Scientist: The site on this transporter from Gammaproteobacteria mixes greasy strand residues with polar and charged ones, many of them acidic. How does a 65-residue helical minibinder cover the nonpolar surface while satisfying the charges around it?

The target sequence is: MFWPFAAEAELAVDEIYSPRITAGDLEIGVVGAFLDSQGSEDDNLRFDQWEIGYGITDRFSAELNFNAIKSPGRAYSLDEYEIELIGNFFQDHESAAGLFLELSKEHRGTASEITIGPLYERQLADHYQVLTNVLVGRSFGEDDEQLELTGSIQAAYTKSETFQPALEYYGARNNHLLGPAILAEVRVGSSLLELQAGVAFGLNAESDDVIYRWELGMEL

The starting binder is: SAEFFARLLRRYPSQHRPIARAAVKRLERDQANGIPLDPEDQQLLRDARPMARSYEAYLEWRRRQ

Co-folded model of the target and the binder:
Amino acid sequence: MFWPFAAEAELAVDEIYSPRITAGDLEIGVVGAFLDSQGSEDDNLRFDQWEIGYGITDRFSAELNFNAIKSPGRAYSLDEYEIELIGNFFQDHESAAGLFLELSKEHRGTASEITIGPLYERQLADHYQVLTNVLVGRSFGEDDEQLELTGSIQAAYTKSETFQPALEYYGARNNHLLGPAILAEVRVGSSLLELQAGVAFGLNAESDDVIYRWELGMEL
Amino acid sequence: SAEFFARLLRRYPSQHRPIARAAVKRLERDQANGIPLDPEDQQLLRDARPMARSYEAYLEWRRRQ
Repeated sequence: MFWPFAAEAELAVDEIYSPRITAGDLEIGVVGAFLDSQGSEDDNLRFDQWEIGYGITDRFSAELNFNAIKSPGRAYSLDEYEIELIGNFFQDHESAAGLFLELSKEHRGTASEITIGPLYERQLADHYQVLTNVLVGRSFGEDDEQLELTGSIQAAYTKSETFQPALEYYGARNNHLLGPAILAEVRVGSSLLELQAGVAFGLNAESDDVIYRWELGMEL
Repeated sequence: SAEFFARLLRRYPSQHRPIARAAVKRLERDQANGIPLDPEDQQLLRDARPMARSYEAYLEWRRRQ
């Protein structure tokens, strides 16, 4: 079998998944990204992933995602559906590891995709967290169905819950992005609000130029 | 417009599929609503359909840019 090296995954800058699972946790959220055409100030393409997730057991969670697109002068529209499953191999205070599986389907098209790979989280000293995803995806229902390897790394300084500066790397074949992010957790009553914002810069001429990202989540 | 999507496709090579899908959706909706496509939009629609499914189609389009 010969694998052409031509196709890319959905979004280069995506959620970096934790393998940690808590049974009974219900999470809702949105993960957004902006692509700027460098035209007028309204000249961007926005992607939003709406999520609802649940810890089915202490070792297994599931999430449903609805991916929407917004372009200038157009209505906000649904692009894809996703089901994501995480299985936890182990978790303790210092580290966690798991397996990610995602099935996605284009809303008004024929394309579908399967993605799988390990997730790893490590506490380095008391206040540093490193999170790593290494994923392999395969698309179906396309003219040139392909295998794609992607990786991401987040390193965060977590001493303050409400201000966690981070550095993030997103990599794929011919696409390498690096940039800063800020993570925050805020308690609102009995719920936990999770906030992230970041910007990722392409490291070479073949990479995507600059992607802005944000995330808003709530653990109920 | 065609220039908006062309700028995005040049700036975001790894995002060619969702950008092209967005372009196709916009232009096909305009046709369905009776809005005539100018020549640049007609060309974008012809180019974007294969780019929404194929990286090789994107690379061919990119070489022409």

Colleague: Its first two helices and the loop between them lie over target L35, L45 and F47, with polar side chains reaching outward. All the structures and outcomes here are computed predictions, untested by experiment. Each variant is compared with the parent, the best design so far, and its changes carry forward only if it becomes the new parent.

Scientist: What does Y12->G + S14->L do in that connecting loop?

Colleague: It is predicted to impair binding severely. In the parent, Y12 rests against target L35, V210 and I211 and hydrogen-bonds to the target backbone, while S14 hydrogen-bonds to target N175 and D208. The variant has no reliable placement. Losing either the ring or the serine hydroxyl could be responsible.

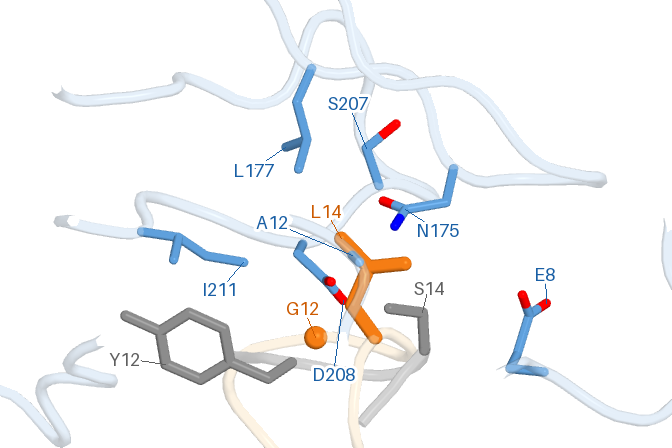
Y12->G + S14->L is overlaid on the parent's pose, with old side chains gray, new ones orange, and target residues, including N175, D208 and I211, blue. Only one of the repeated predictions is pictured each time, with dashes for its possible hydrogen bonds; the text counts only contacts that most of the models share.

Scientist: How about R7->K in the first helix?

Colleague: A large predicted loss. The arginine hydrogen-bonds to target S37 and its backbone and forms a salt bridge with target D43; with lysine, the binding mode becomes uncertain. Since the charge is retained, arginine's reach or hydrogen-bonding geometry may be what matters.

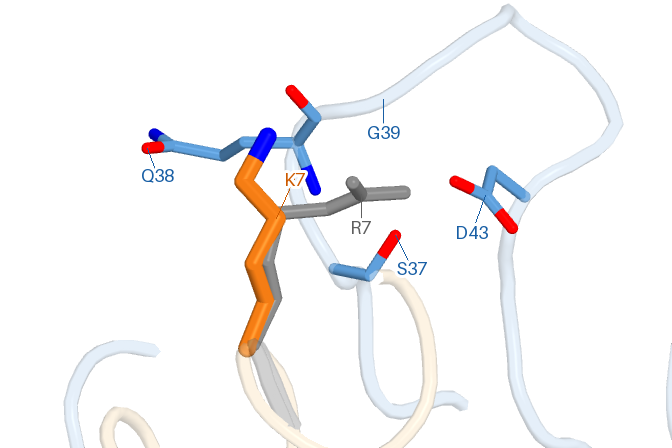
R7->K is laid onto the parent's pose beside target S37 and D43.

Scientist: And P13->N + E56->W, in the loop and fourth helix?

Colleague: That pair is predicted to impair binding greatly. Binder P13 lies against target S207 and D208, and binder E56 sits near the like-charged target D144. Although that possible repulsion is removed, the variant cannot be placed confidently. A looser loop or the bulky tryptophan might explain it.

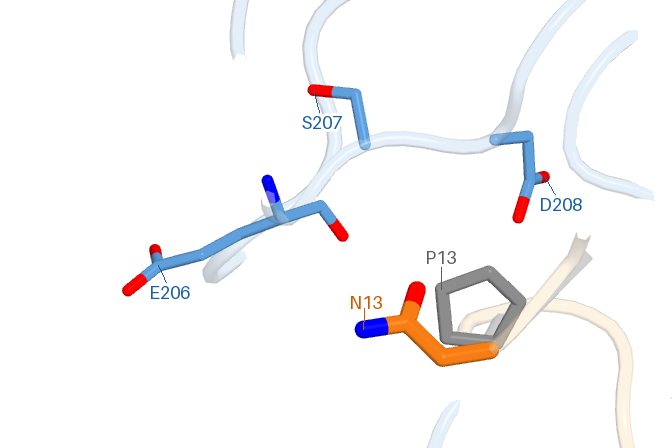
P13->N appears on the parent's pose near target E206, S207 and D208.

Scientist: What happens with Y55->L, also in the fourth helix?

Colleague: There is a predicted loss. The tyrosine touches target A6 and A7, whereas leucine finds no lasting contact and the binder adopts a different pose. The longer aromatic side chain may help position this helix.

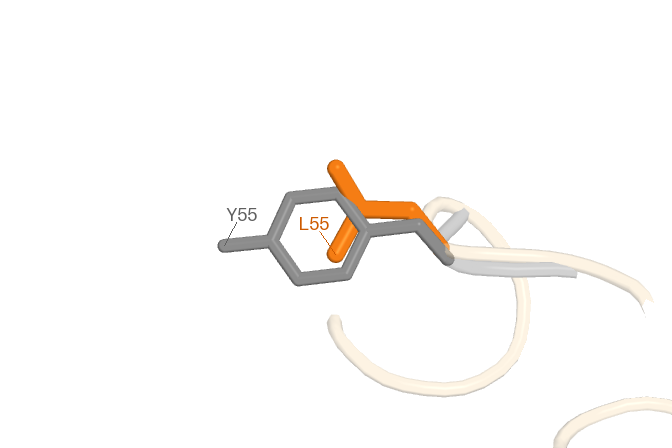
Y55->L is shown with the parent laid onto the new pose.

Scientist: What about R29->E in the second helix?

Colleague: It is predicted to improve binding, and becomes the parent. Binder R29 presses against target R74, putting positive charges together. Glutamate forms a salt bridge there instead. Turning repulsion into attraction apparently outweighs losses elsewhere, including the hydrogen bond from binder Q15 to target D208.

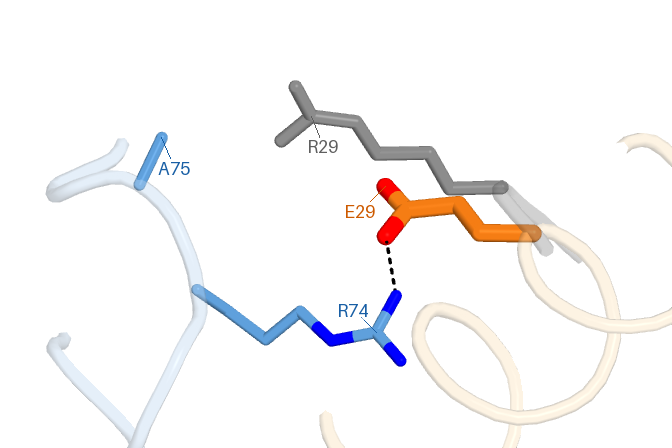
R29->E is shown beside target R74 and A75.

Scientist: How does P13->G fare in the loop?

Colleague: The predicted loss is large. Proline's fit against target S207 and D208 gives way to an uncertain complex. Proline restricts the backbone while glycine frees it, so P13 may hold its neighbours ready to bind. That would also fit the earlier asparagine variant.

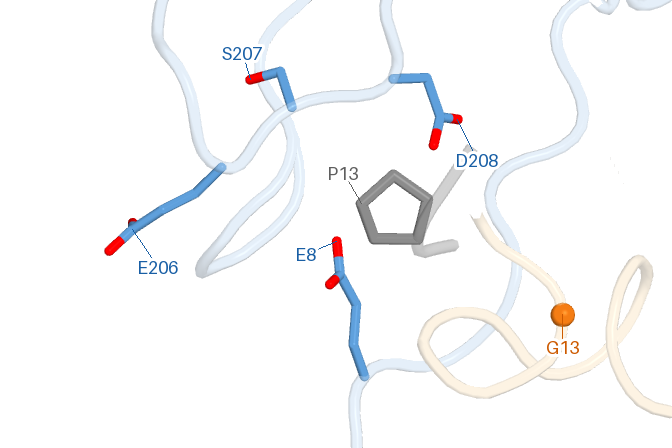
P13->G is superimposed on the parent's pose near target S207 and D208.

Scientist: Take P18->K + R21->K, both in the second helix.

Colleague: Together they give a predicted gain, and both carry forward. Binder P18 touches target F47; K18 keeps that contact and extends to target E10 and L11. At binder position 21, lysine retains the salt bridge to target E106 but drops the one to D79. Lysine's long hydrocarbon stem and positive tip may suit the mixed surface facing position 18, though neither change is tested alone.

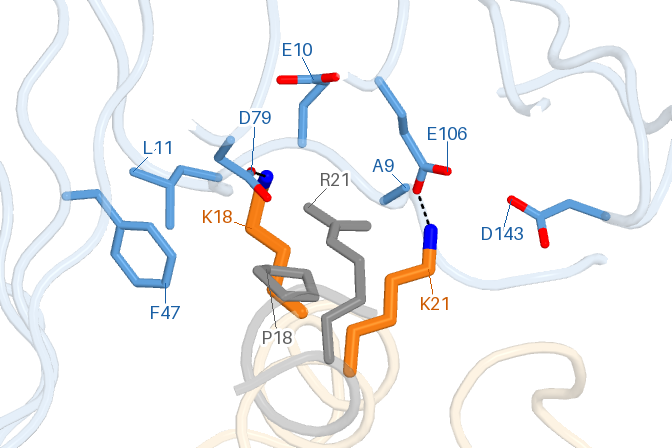
P18->K + R21->K is shown with target E10, L11, F47, D79 and E106.

Scientist: What does K21->R + Y55->R do?

Colleague: Predicted binding is essentially unchanged, so the parent stays. R21 adds salt bridges to target D79 and E80. R55 trades tyrosine's contacts with target A6 and A7 for a salt bridge to target E8 and a backbone hydrogen bond to D144. Charged groups must shed water to pair, which may cancel the benefit, or the changes may offset each other.

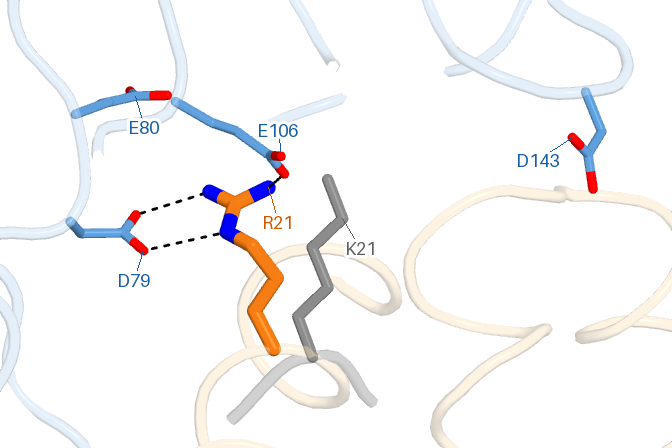
K21->R is shown among target D79, E80, E106 and D143.

Scientist: And R17->L + E56->I, in the second and fourth helices?

Colleague: They are predicted to impair binding sharply. In the parent, R17 touches target A9 and E56 has no consistent partner, yet the variant lacks a dependable pose. Those sparse contacts don't explain it, although removing a positive charge near acidic target loops could contribute.

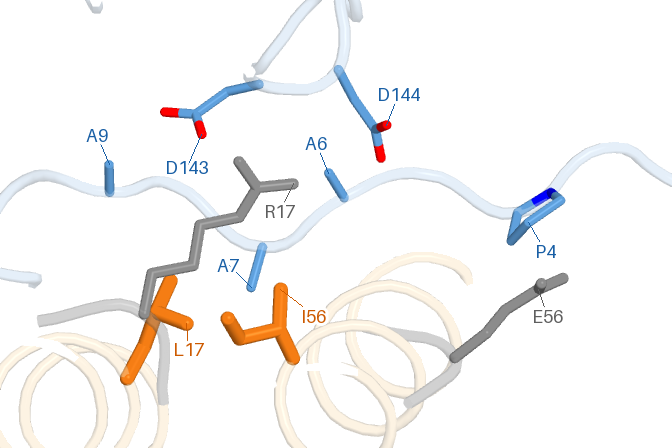
R17->L + E56->I is overlaid on the parent's pose near target A9, D143 and D144.

Scientist: What comes of R26->E in the second helix?

Colleague: This change is predicted to improve binding, making it the new parent. Arginine hydrogen-bonds to the backbone of target P72 but crowds the positive target R74. Glutamate pairs with R74 and hydrogen-bonds to target S71. As at binder position 29, matching the local charge is the likely reason.

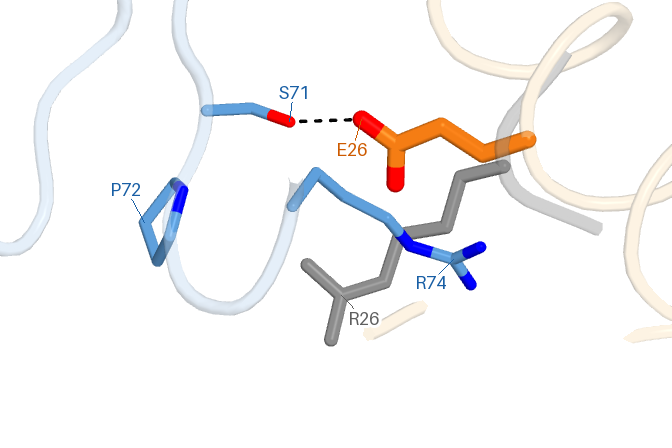
R26->E is shown with target S71, P72 and R74.

Scientist: How about K21->E + A22->E on the same helix?

Colleague: A large predicted loss follows, with no trustworthy pose. Binder K21 forms salt bridges with target E106 and E142, and binder A22 only grazes target I69. Glutamate at 21 would face like charges, while at 22 it would bring charge near a nonpolar residue. Either could be costly.

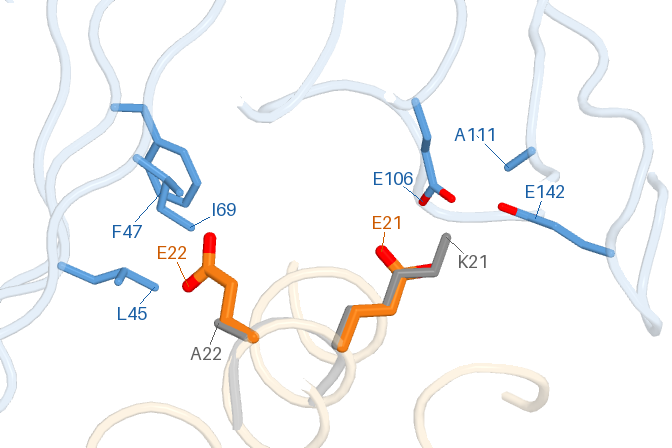
K21->E + A22->E is placed on the parent's pose near target I69, E106 and E142.

Scientist: What about H16->N, at the start of that helix?

Colleague: It is predicted to impair binding severely. The histidine merely brushes target E8, yet with asparagine the binder's placement is unresolved. The contacts offer no explanation; a role in shaping the binder itself is possible.

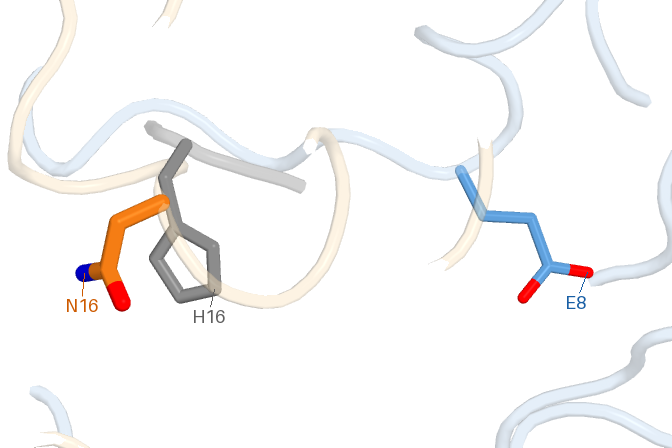
H16->N is shown beside target E8.

Scientist: And Y12->W in the loop?

Colleague: Here the predicted loss is large. Tyrosine hydrogen-bonds to the backbone of target D36 and V210. Tryptophan keeps the V210 bond but loses the D36 bond and the packing against target V210 and I211. The pose shifts, and binder F4 loses contact with target N44 and L45. The site seems to suit tyrosine's size and hydroxyl specifically.

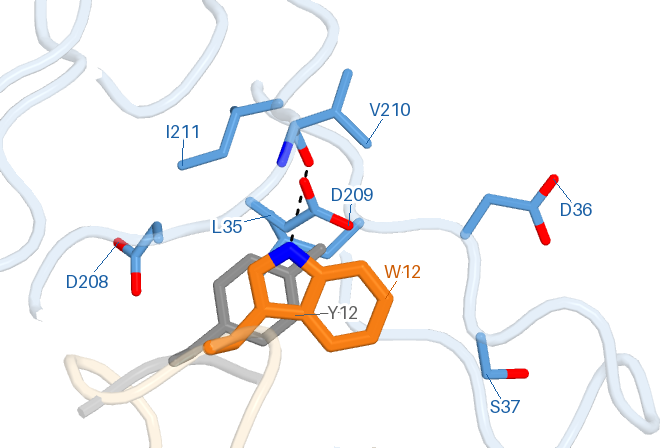
Y12->W is shown among target L35, D36, V210 and I211.

Scientist: What does L8->M do in the first helix?

Colleague: It is predicted to impair binding. Both side chains touch target L35, S37 and L45, so their partners don't explain the difference. Elsewhere, binder K18 loses target L11 and binder I19 loses target L35, suggesting that branched leucine supports the surrounding packing better than flexible methionine.

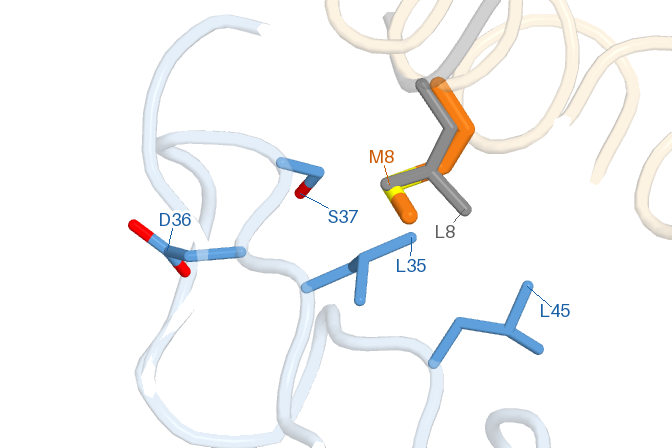
L8->M is shown against target L35, S37 and L45.

Scientist: Next door, how does R7->E fare?

Colleague: It brings a predicted loss. In this parent, R7 touches target S37 and hydrogen-bonds to its backbone; glutamate keeps only the packing. With the lysine result, that points to arginine's hydrogen bonding. The contacts don't establish why lysine costs more, and the parents differ.

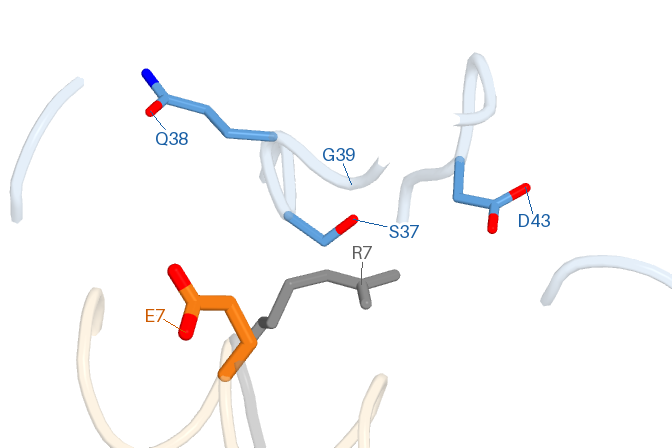
R7->E is shown near target S37, Q38 and D43.

Scientist: What about F4->Y + E26->D, across the first two helices?

Colleague: The pair is predicted to impair binding. Y4 gains a hydrogen bond to the backbone of target N44 but gives up phenylalanine's packing against target N44, L45 and S71. D26 preserves the bonds to target S71 and R74. That makes position 4 the likelier cause, though aspartate's shorter reach could also matter.

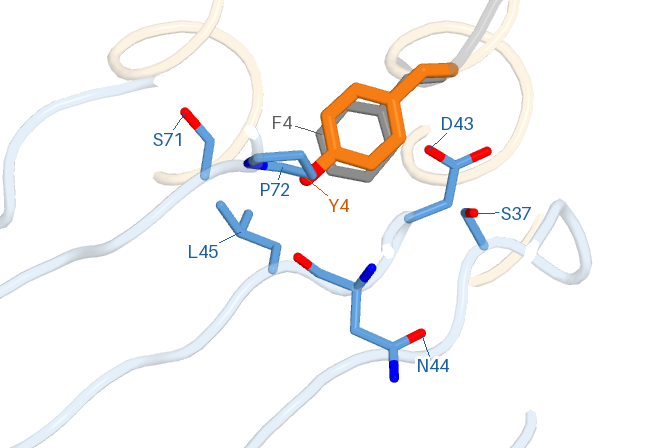
F4->Y is shown with target N44, L45, S71 and P72.

Scientist: And I19->V in the second helix?

Colleague: Predicted binding holds about level, and the parent is kept. Isoleucine rests on target L35, while the smaller valine just skims target L35 and L45. The extra carbon seems to contribute little.

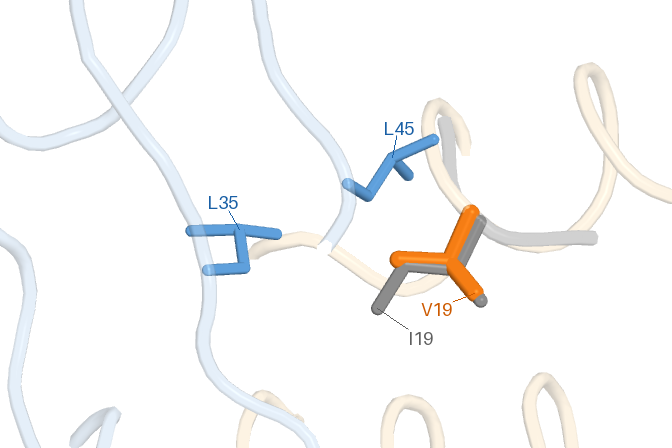
I19->V is shown beside target L35 and L45.

Scientist: What happens with D30->Y + S54->L, in the second helix and the loop before the fourth?

Colleague: They produce a large predicted loss, leaving no well-defined pose. Binder D30 forms a salt bridge with target R74, and binder S54 hardly reaches target D144. Losing the charge pair is a plausible cause, but leucine might also disturb the loop.

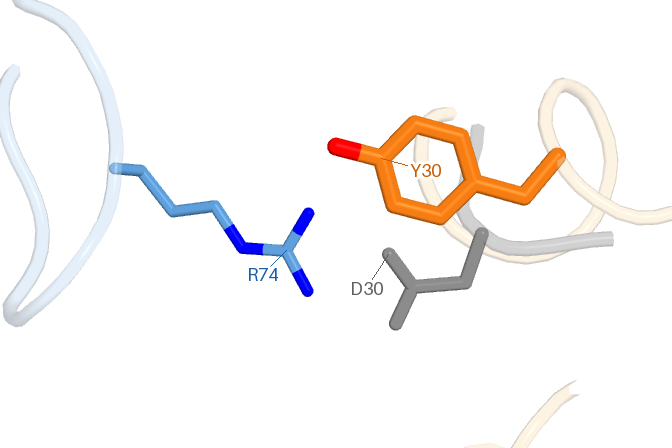
D30->Y is laid onto the parent's pose beside target R74.

Scientist: Which design ranks best overall?

Colleague: The one carrying P18->K + R21->K + R26->E + R29->E, a large predicted gain over the start, with a confidently modelled interface.

Its sequence is: SAEFFARLLRRYPSQHRKIAKAAVKELEEDQANGIPLDPEDQQLLRDARPMARSYEAYLEWRRRQ

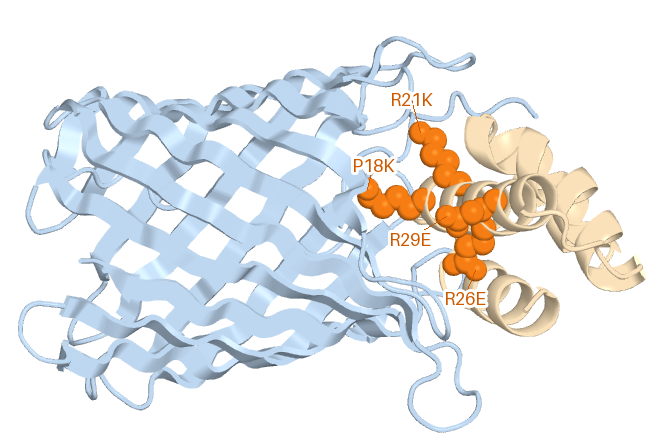
The whole final complex shows the target in pale blue and the binder in pale orange, with side chains that differ from the start as orange spheres.

Scientist: So what does this target want from a binder?

Colleague: The predictions favor a closely fitted nonpolar centre: binder F4 and L8 over target L45, and binder L8, Y12 and I19 around target L35, with valine tolerated at 19. Hydrogen bonds surround it, from binder R7, R11 and Y12 to the target backbone and from binder S14 and Q15 to target D208. Keeping binder P13, H16 and Y55 is also favored, despite their modest contacts.

Along the second helix, the preferred charge follows the local surface. Binder R17 and K21 meet the acidic target patch of E106 and E142, binder K18 stretches across target E10, L11 and F47, and acidic binder E26, E29 and D30 gather around target R74.

The predictions argue against positive charges beside target R74, paired acids at binder positions 21 and 22, and a more flexible first loop. They also counsel caution with similar-looking replacements at binder positions 7, 8 and 12, where exact shape appears to matter as well as chemical class.